Side-chain chemistry of a nanobody against a TfoX family protein

The site on this TfoX family protein from Alphaproteobacteria mixes aromatic and aliphatic side chains with arginines and lysine. A binder must therefore cover nonpolar surface without leaving the charged and polar groups beside it buried and unpaired. The structures and binding outcomes described here are all computed predictions, not measurements.

The target sequence: MDRDHLADLFEPFGRVTIRRMFSGFGISADGVNFALVIQDAIYLRADAATIAKFEAEGSRPFSYTTRLRTVTVASYWRLPDRLLDEPDEFAMWSRAALAAAERAALEKARKPSSKPRVAKATTPKLKPRQRRA

The starting nanobody, numbered sequentially along its chain: DVQLQESGGGSVQAGGSLTLSCTASGLTYSYNFIGWYRQAPGKERELIATIRFDGRPYYKDSVQGRFIITRDNTGDNTKSTVTLQMNRLKPEDTAVYYCNTFDLATSKETWGQGTRVTVSS

The predicted pose of the binder on its target:
């Protein structure tokens, strides 16, 4: 999948920036990355609000294998293949992915320091795992 | 809170060599890579080399055979130093050089501040 094909796919979504990453591409809107192309597959940013839709389609999170282990990146889930032929629905899933990425960025902004603070409620935080590109 | 610290750079005559260094810290996933971009005056920034977490390099054609990217990781590849050895430098290699990485945990790119390389005729 090349840059020109990706630009065509994302046209119904709106303006995106496509940059080479991981021997593939990163896709962003307004400086927020919400999709990745790894090993010729599109992965969308996901979170607790959207993961059930991916599961309902039989999708899986990005994972990669080290020498002895598989690491799963729960923040990026494979685009269901049927959406490649559904431009308006693809755009809706892409907007949901941008929204998930924006929620993650907003959560990080509300926690501007990595220093622990006594007497504050801790925010649960999941670290994504990632598949090799 | 990924951080990139660049060092190296400077002026050299054509045919000379320089070494750039980039130390990355704060990366969450072992699956990452660190790249070098450059921007010549009046030109767009261009990718010239990357190195994956496992040491696999990529080079743009214009620098292949002259530039060598290497990587030295600690533990689980979340802290690393990447070195760009630039040999047989030409005046067209004159640019500001930036290291860059993408953090999968935050979905953010991080850029170094830039280091100037000047190659005189």
């Amino acid at each position: 999948m090349d840059r020109d094909h990706l630009a065509d796919l994302f046209e119904p979504f709106g303006r995106v920036t496509i940059r080479r990453m991981f021997s593939g591409f990163g896709i962003s809107a307004d400086g927020v990355n919400f999709a990745l192309v790894i090993q010729d597959a599109i992965y969308l940013r996901a979170d607790a609000a959207t993961i059930a839709k991916f599961e309902a389609e039989g999708s899986r999170p990005f994972s990669y294998t080290t020498r002895l282990r598989t690491v799963t990146v729960a923040s990026y889930w494979r685009l269901p293949d049927r959406l490649l032929d559904e431009p308006d629905e693809f755009a809706m899933w892409s907007r949901a992915a941008l929204a998930a990425a924006e929620r993650a960025a907003l959560e990080k902004a509300r926690k501007p320091s990595s220093k622990p603070r006594v007497a504050k409620a801790t925010t649960p935080k999941l670290k994504p795992r990632q598949r090799r590109a | 809170d990924v951080q990139l610290q660049e060092s190296g750079g400077g002026s050299v005559q054509a045919g000379g060599s320089l070494t750039l260094s980039c130390t990355a810290s704060g990366l969450t996933y072992s699956y990452n890579f660190i790249g070098w971009y450059r921007q010549a005056p009046g030109k767009e920034r261009e990718l010239i080399a990357t190195i994956r977490f496992d040491g696999r390099p990529y080079y743009k054609d214009s620098v292949q055979g002259r530039f060598i990217i290497t990587r030295d990781n600690t533990g689980d590849n979340t802290k690393s130093t990447v070195t760009l050895q630039m040999n047989r430098l030409k005046p067209e290699d004159t640019a500001v050089y930036y290291c860059n990485t993408f953090d999968l945990a935050t979905s953010k790119e991080t850029w170094g501040q830039g280091t100037r390389v000047t190659v005189s005729s």

Initially, binder Tyr31, Phe33 and Phe102 gather around target Phe22, with Phe102 also reaching Met21, Asn33 and Leu36. Binder Ser107 hydrogen-bonds to target Arg45 and Tyr76, and binder Glu109 forms a salt bridge with target Arg19. Each design is made from, and compared with, the best so far, called the reference.

With F102Y and A105L in place in CDR3, the target is predicted to be engaged far worse than by the reference. Binder Phe102 had filled a largely nonpolar patch, while Ala105 only grazed target Arg45. The variant cannot be placed reliably, so neither mutation can be singled out.

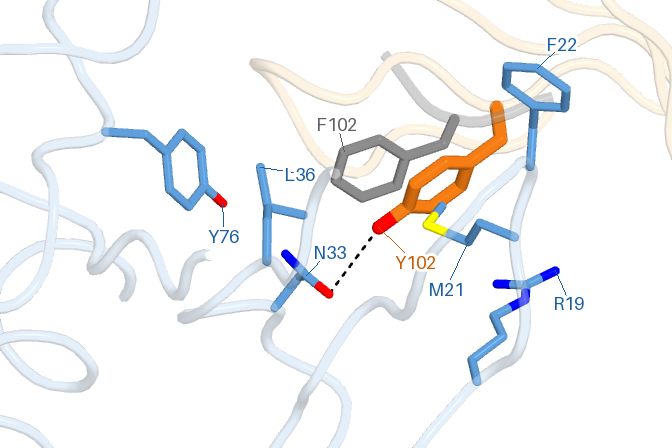
F102Y near target Met21, Phe22, Asn33 and Leu36, with the old side chain gray, the new one orange and target residues blue. Dashes in these pictures mark polar contacts in a single prediction; the text follows the consensus of the predictions, so the two can differ.

The F53E and A105L variant, modelled with the target, is seemingly a weaker binder. Phe53 in CDR2 had no stable contact to lose, and the new binding geometry is uncertain. The recurrence of A105L suggests, without proving, that leucine is too bulky there.

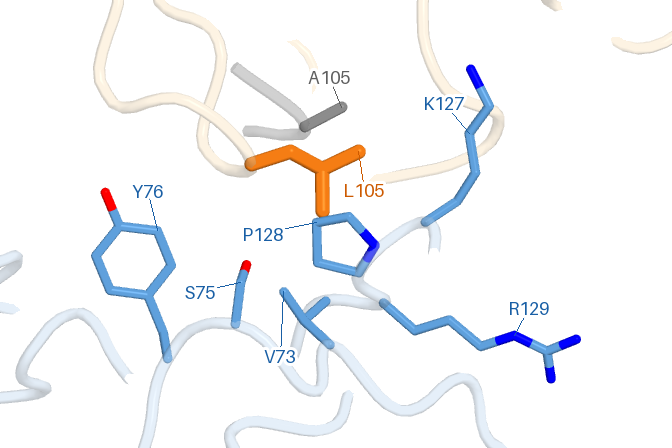
A105L laid onto the reference pose, near target Val73, Ser75 and Tyr76.

The T106P variant shows poorer predicted binding. Thr106 in CDR3 had rested against Lys108 on a target helix. No dependable pose emerges, but proline removes a backbone NH and restricts the chain, which may distort the loop.

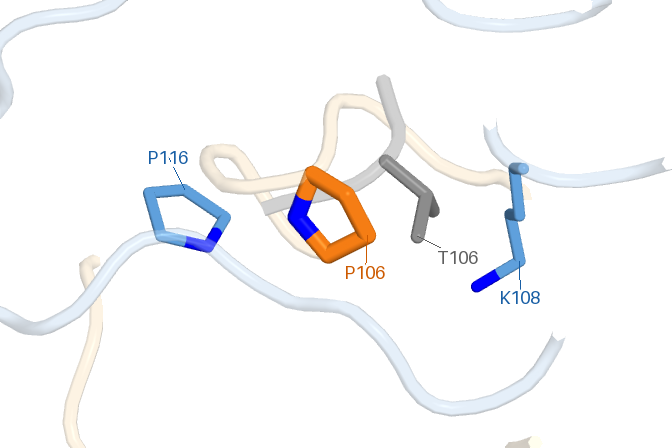
T106P near target Lys108 and Pro116.

The expected effect of T28D and F102I is that binding gets far weaker. Thr28 in CDR1 had no lasting contact, so the likelier cause is a branched isoleucine replacing the flat ring against target Met21 and Phe22. The pose is unresolved, however, and the aspartate may contribute.

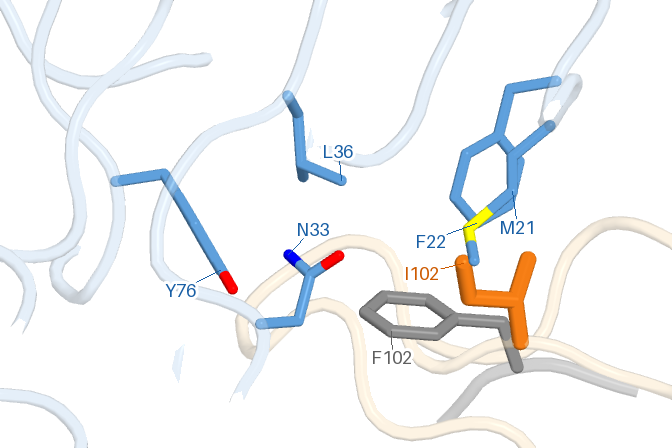
F102I laid onto the reference pose, near target Met21, Phe22, Asn33 and Leu36.

Per the model, F102Y with K108Y probably boosts affinity, and this design becomes the reference. Binder Tyr102 keeps a ring against target Met21 and Phe22. Binder position 108, formerly out of contact, now lays a tyrosine against the target's own Lys108, and losing a positive charge may suit this basic site.

The nanobody shifts, so that framework Tyr37 hydrogen-bonds to the backbone of target Arg20 and framework Leu47 meets Arg20 and Met21. Binder Tyr29 and Ser30 release target Val73 and Tyr64, respectively. Tyrosine is evidently acceptable at position 102, which casts further suspicion on A105L in the first design.

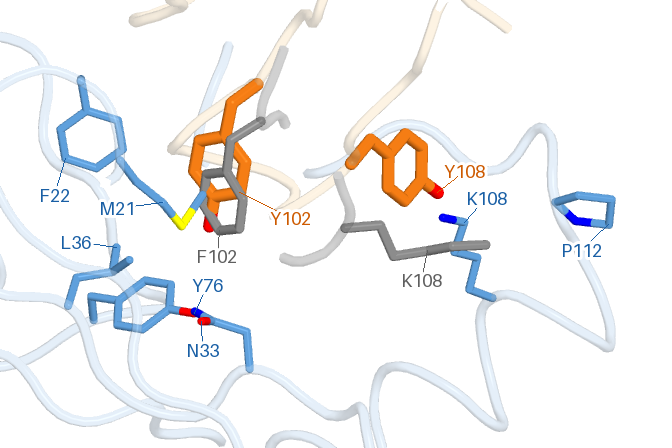
F102Y and K108Y near target Met21, Phe22, Asn33 and Lys108.

With F33W and F53E in place, predicted engagement is better than in the reference, and both are carried forward. In CDR1, the larger Trp33 keeps target Phe22 and extends to Phe62. Binder Phe53 had come to lie against target Tyr64 and Thr66; glutamate still touches Tyr64, hydrogen-bonds to it and pairs with target Arg69.

As the pose adjusts, binder Arg52, Asp54 and Tyr102 gain target Tyr64, Thr66 and Asn33, respectively, while binder Tyr31 and Tyr58 give up contacts. Wider aromatic cover and charge pairing could each contribute.

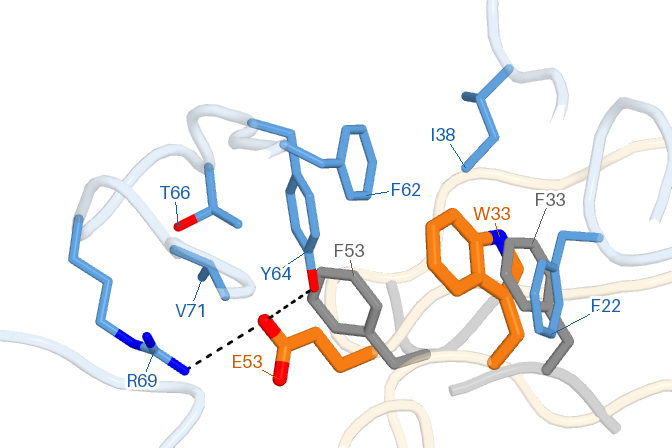
F33W and F53E near target Phe22, Phe62, Tyr64 and Arg69.

Modelled in the complex, the R52V variant appears to be a far weaker binder. Arg52 in CDR2 had lain against target Tyr64, which the short valine does not reach. The pose moves, breaking the hydrogen bond from binder Glu53 to Tyr64 and parting binder Tyr102 from target Asn33. The long arginine may thus steady the wider interface.

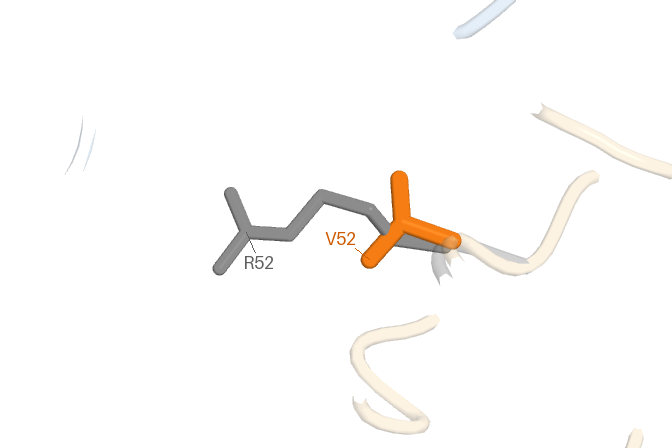
R52V, with the old binder laid onto the new pose and no target residue close enough to draw.

The S107N variant shows better computed binding and becomes the reference. Ser107 in CDR3 had hydrogen-bonded only to target Arg45. Asparagine keeps that bond, adds others to target Tyr76 and the Asn33 backbone, and nestles against Asn33 and Arg45. Its longer reach and its amide, both donor and acceptor, plausibly suit this polar corner.

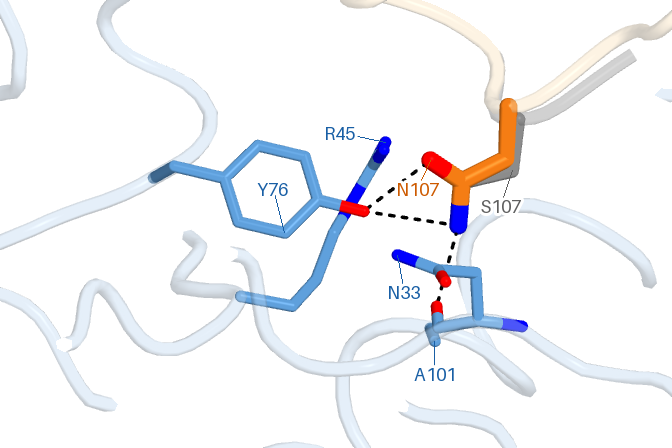
S107N near target Asn33, Arg45, Tyr76 and Ala101.

The predicted effect of W33L and D54S is much weaker binding. Binder Trp33 had covered target Phe22, and Asp54 had touched target Thr66. Both replacements are smaller, removing an aromatic face and a negative charge, but without a reliable pose their shares remain unknown.

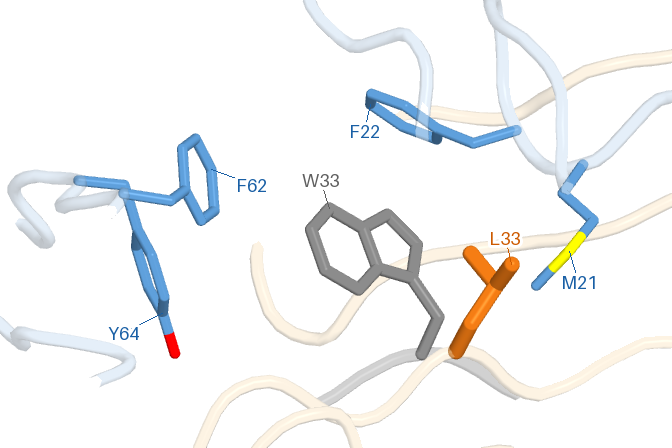
W33L near target Met21, Phe22, Phe62 and Tyr64.

According to the model, N32D with Y102F probably lowers affinity. Binder position 32, previously unengaged, now touches and hydrogen-bonds to target Tyr64, and Phe102 retains target Met21 and Asn33. Yet the pose shifts, binder Glu53 loses Tyr64, and binder Tyr37 loses its bond to target Arg20. The two carboxylates may compete for one tyrosine, although the missing hydroxyl at position 102 could also matter.

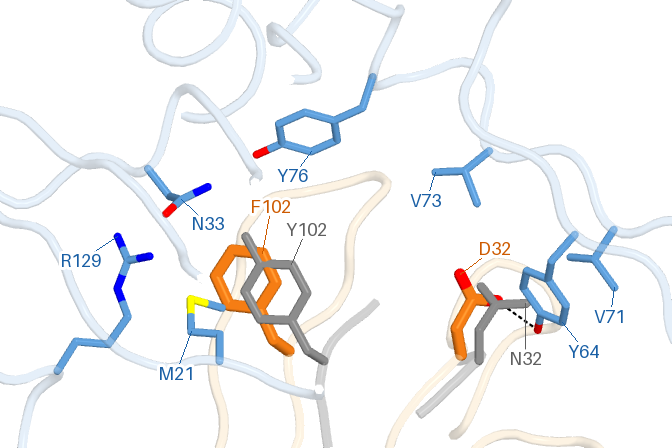
N32D and Y102F near target Met21, Asn33, Tyr64 and Tyr76.

With R52D and Y102D in place, the target is expected to be held far less well than by the reference. Binder Arg52 had contacted target Tyr64, and Tyr102 had contacted Met21 and Asn33. No trustworthy pose results; short, charged aspartates are presumably poor substitutes for either packing surface, even on a basic target.

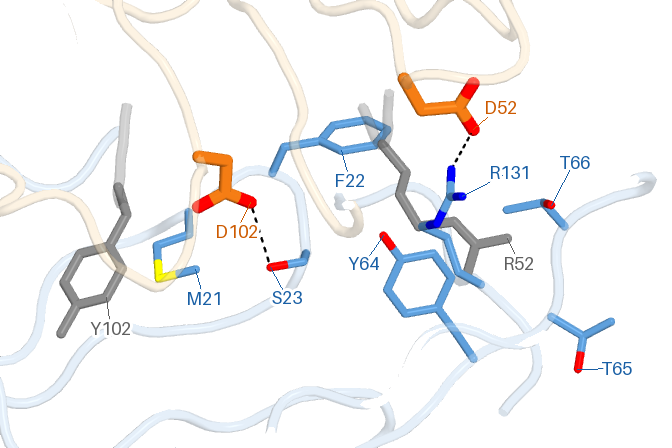
R52D and Y102D near target Met21, Phe22, Tyr64 and Thr65.

The Y58S and A105R variant, as modelled, seems a weaker binder. Tyr58 in CDR2 had covered target Phe22 and Ser23, whereas serine merely brushes Ser23. Binder Arg105 preserves the backbone hydrogen bond to target Arg45 but brings like charges together. Either cost might outweigh the new contacts of binder Arg52 with target Thr65 and binder Leu104 with target Tyr76.

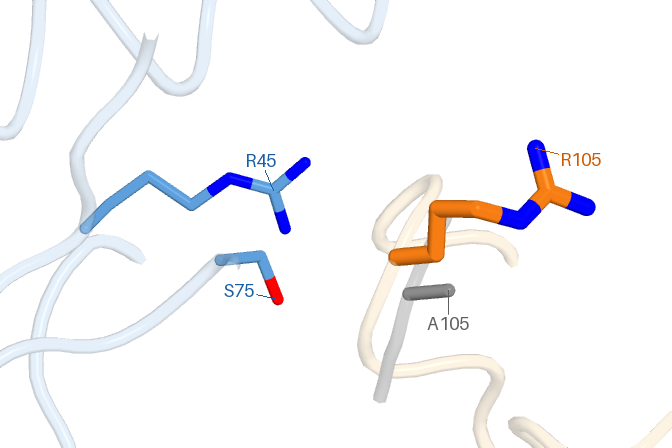
A105R near target Arg45 and Ser75.

The I34M and R56K variant shows better predicted binding, and both mutations are kept. Neither position, in CDR1 and CDR2 respectively, has a persistent target contact before or after. The pose shifts and binder Arg52 gains a hydrogen bond to the backbone of target Thr65, but the contacts do not reveal how these conservative changes act.

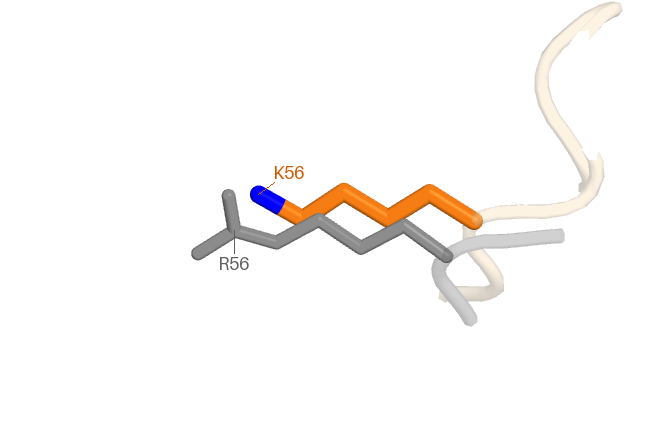
R56K, with no target residue close enough to draw.

The computed effect of M34R is that binding gets far weaker. The pose moves, but neither side chain engages the target, so contacts offer no explanation. This position usually faces the nanobody core, where a charge could unsettle the support for neighbouring Trp33.

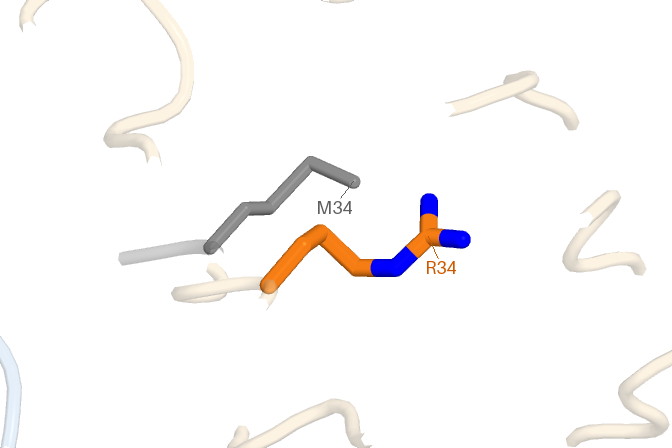
M34R, with no target residue within drawing range.

Per the model, A105I probably lowers affinity sharply. Isoleucine gains contact with target Val73, but the pose shifts and binder residues 104 and 105 both lose their backbone hydrogen bonds to target Arg45. The branched side chain seems to push the loop away, in keeping with the poorer designs carrying leucine or arginine here.

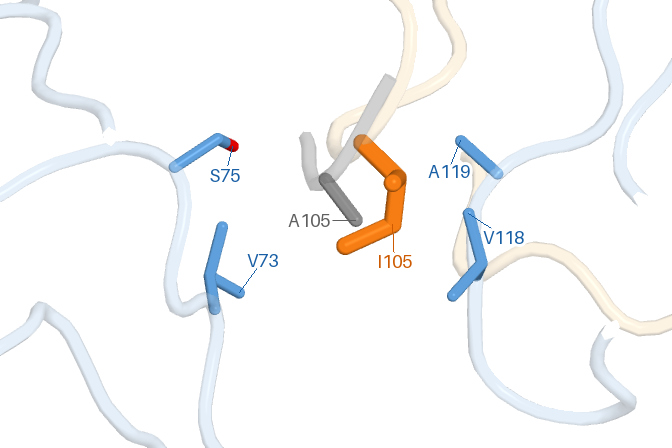
A105I near target Val73 and Ser75.

With Y58F and Y102N in place, predicted engagement is far worse than in the reference. Binder Tyr102 had lain against target Met21, Phe22 and Asn33 while hydrogen-bonding to Tyr76. Losing that ring looks costlier than losing the hydroxyl of binder Tyr58 beside target Phe22 and Ser23, although the pose is uncertain and the mutations are not separated.

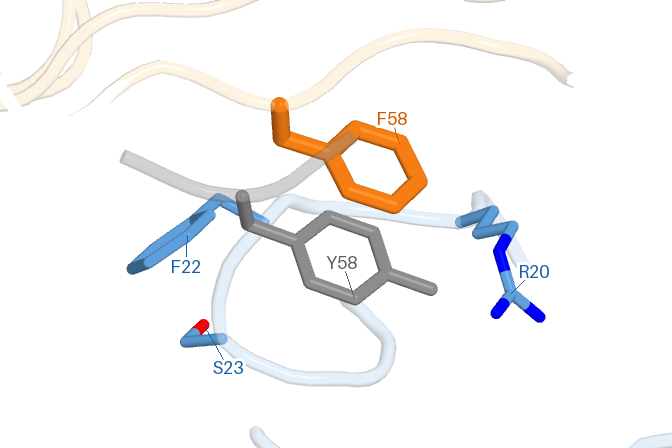
Y58F near target Arg20, Phe22 and Ser23.

The best design overall carries F33W, I34M, F53E, R56K, F102Y, S107N and K108Y. Its interface is modelled with confidence, and it is predicted to bind far better than the starting nanobody.

Its sequence: DVQLQESGGGSVQAGGSLTLSCTASGLTYSYNWMGWYRQAPGKERELIATIREDGKPYYKDSVQGRFIITRDNTGDNTKSTVTLQMNRLKPEDTAVYYCNTYDLATNYETWGQGTRVTVSS

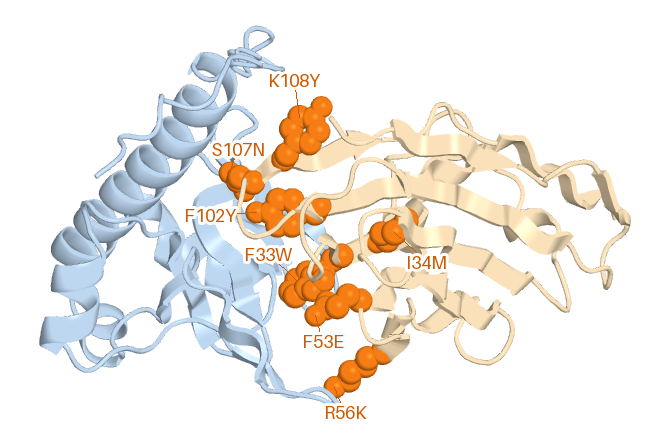
The whole final complex, with the target pale blue, the binder pale orange and side chains that differ from the start as orange spheres.

The predictions favor a binder that surrounds target Phe22 with aromatic rings, here Trp33, Tyr58 and Tyr102, while framework Tyr37 and Leu47 hold the adjoining Arg20 and Met21. Target Tyr64 is best served by the long Arg52 together with the hydrogen-bonding Glu53. Around target Arg45, they favor an amide at binder position 107 and a small alanine at 105 that preserves the loop's backbone bonds, while binder Glu109 pairs with target Arg19.

They argue against bulk at binder position 105, proline at 106, arginine in place of a nonpolar residue at 34 and a short side chain at 52. Non-aromatic residues at 33, 58 and 102 also appear best avoided, though that evidence comes only from paired mutations.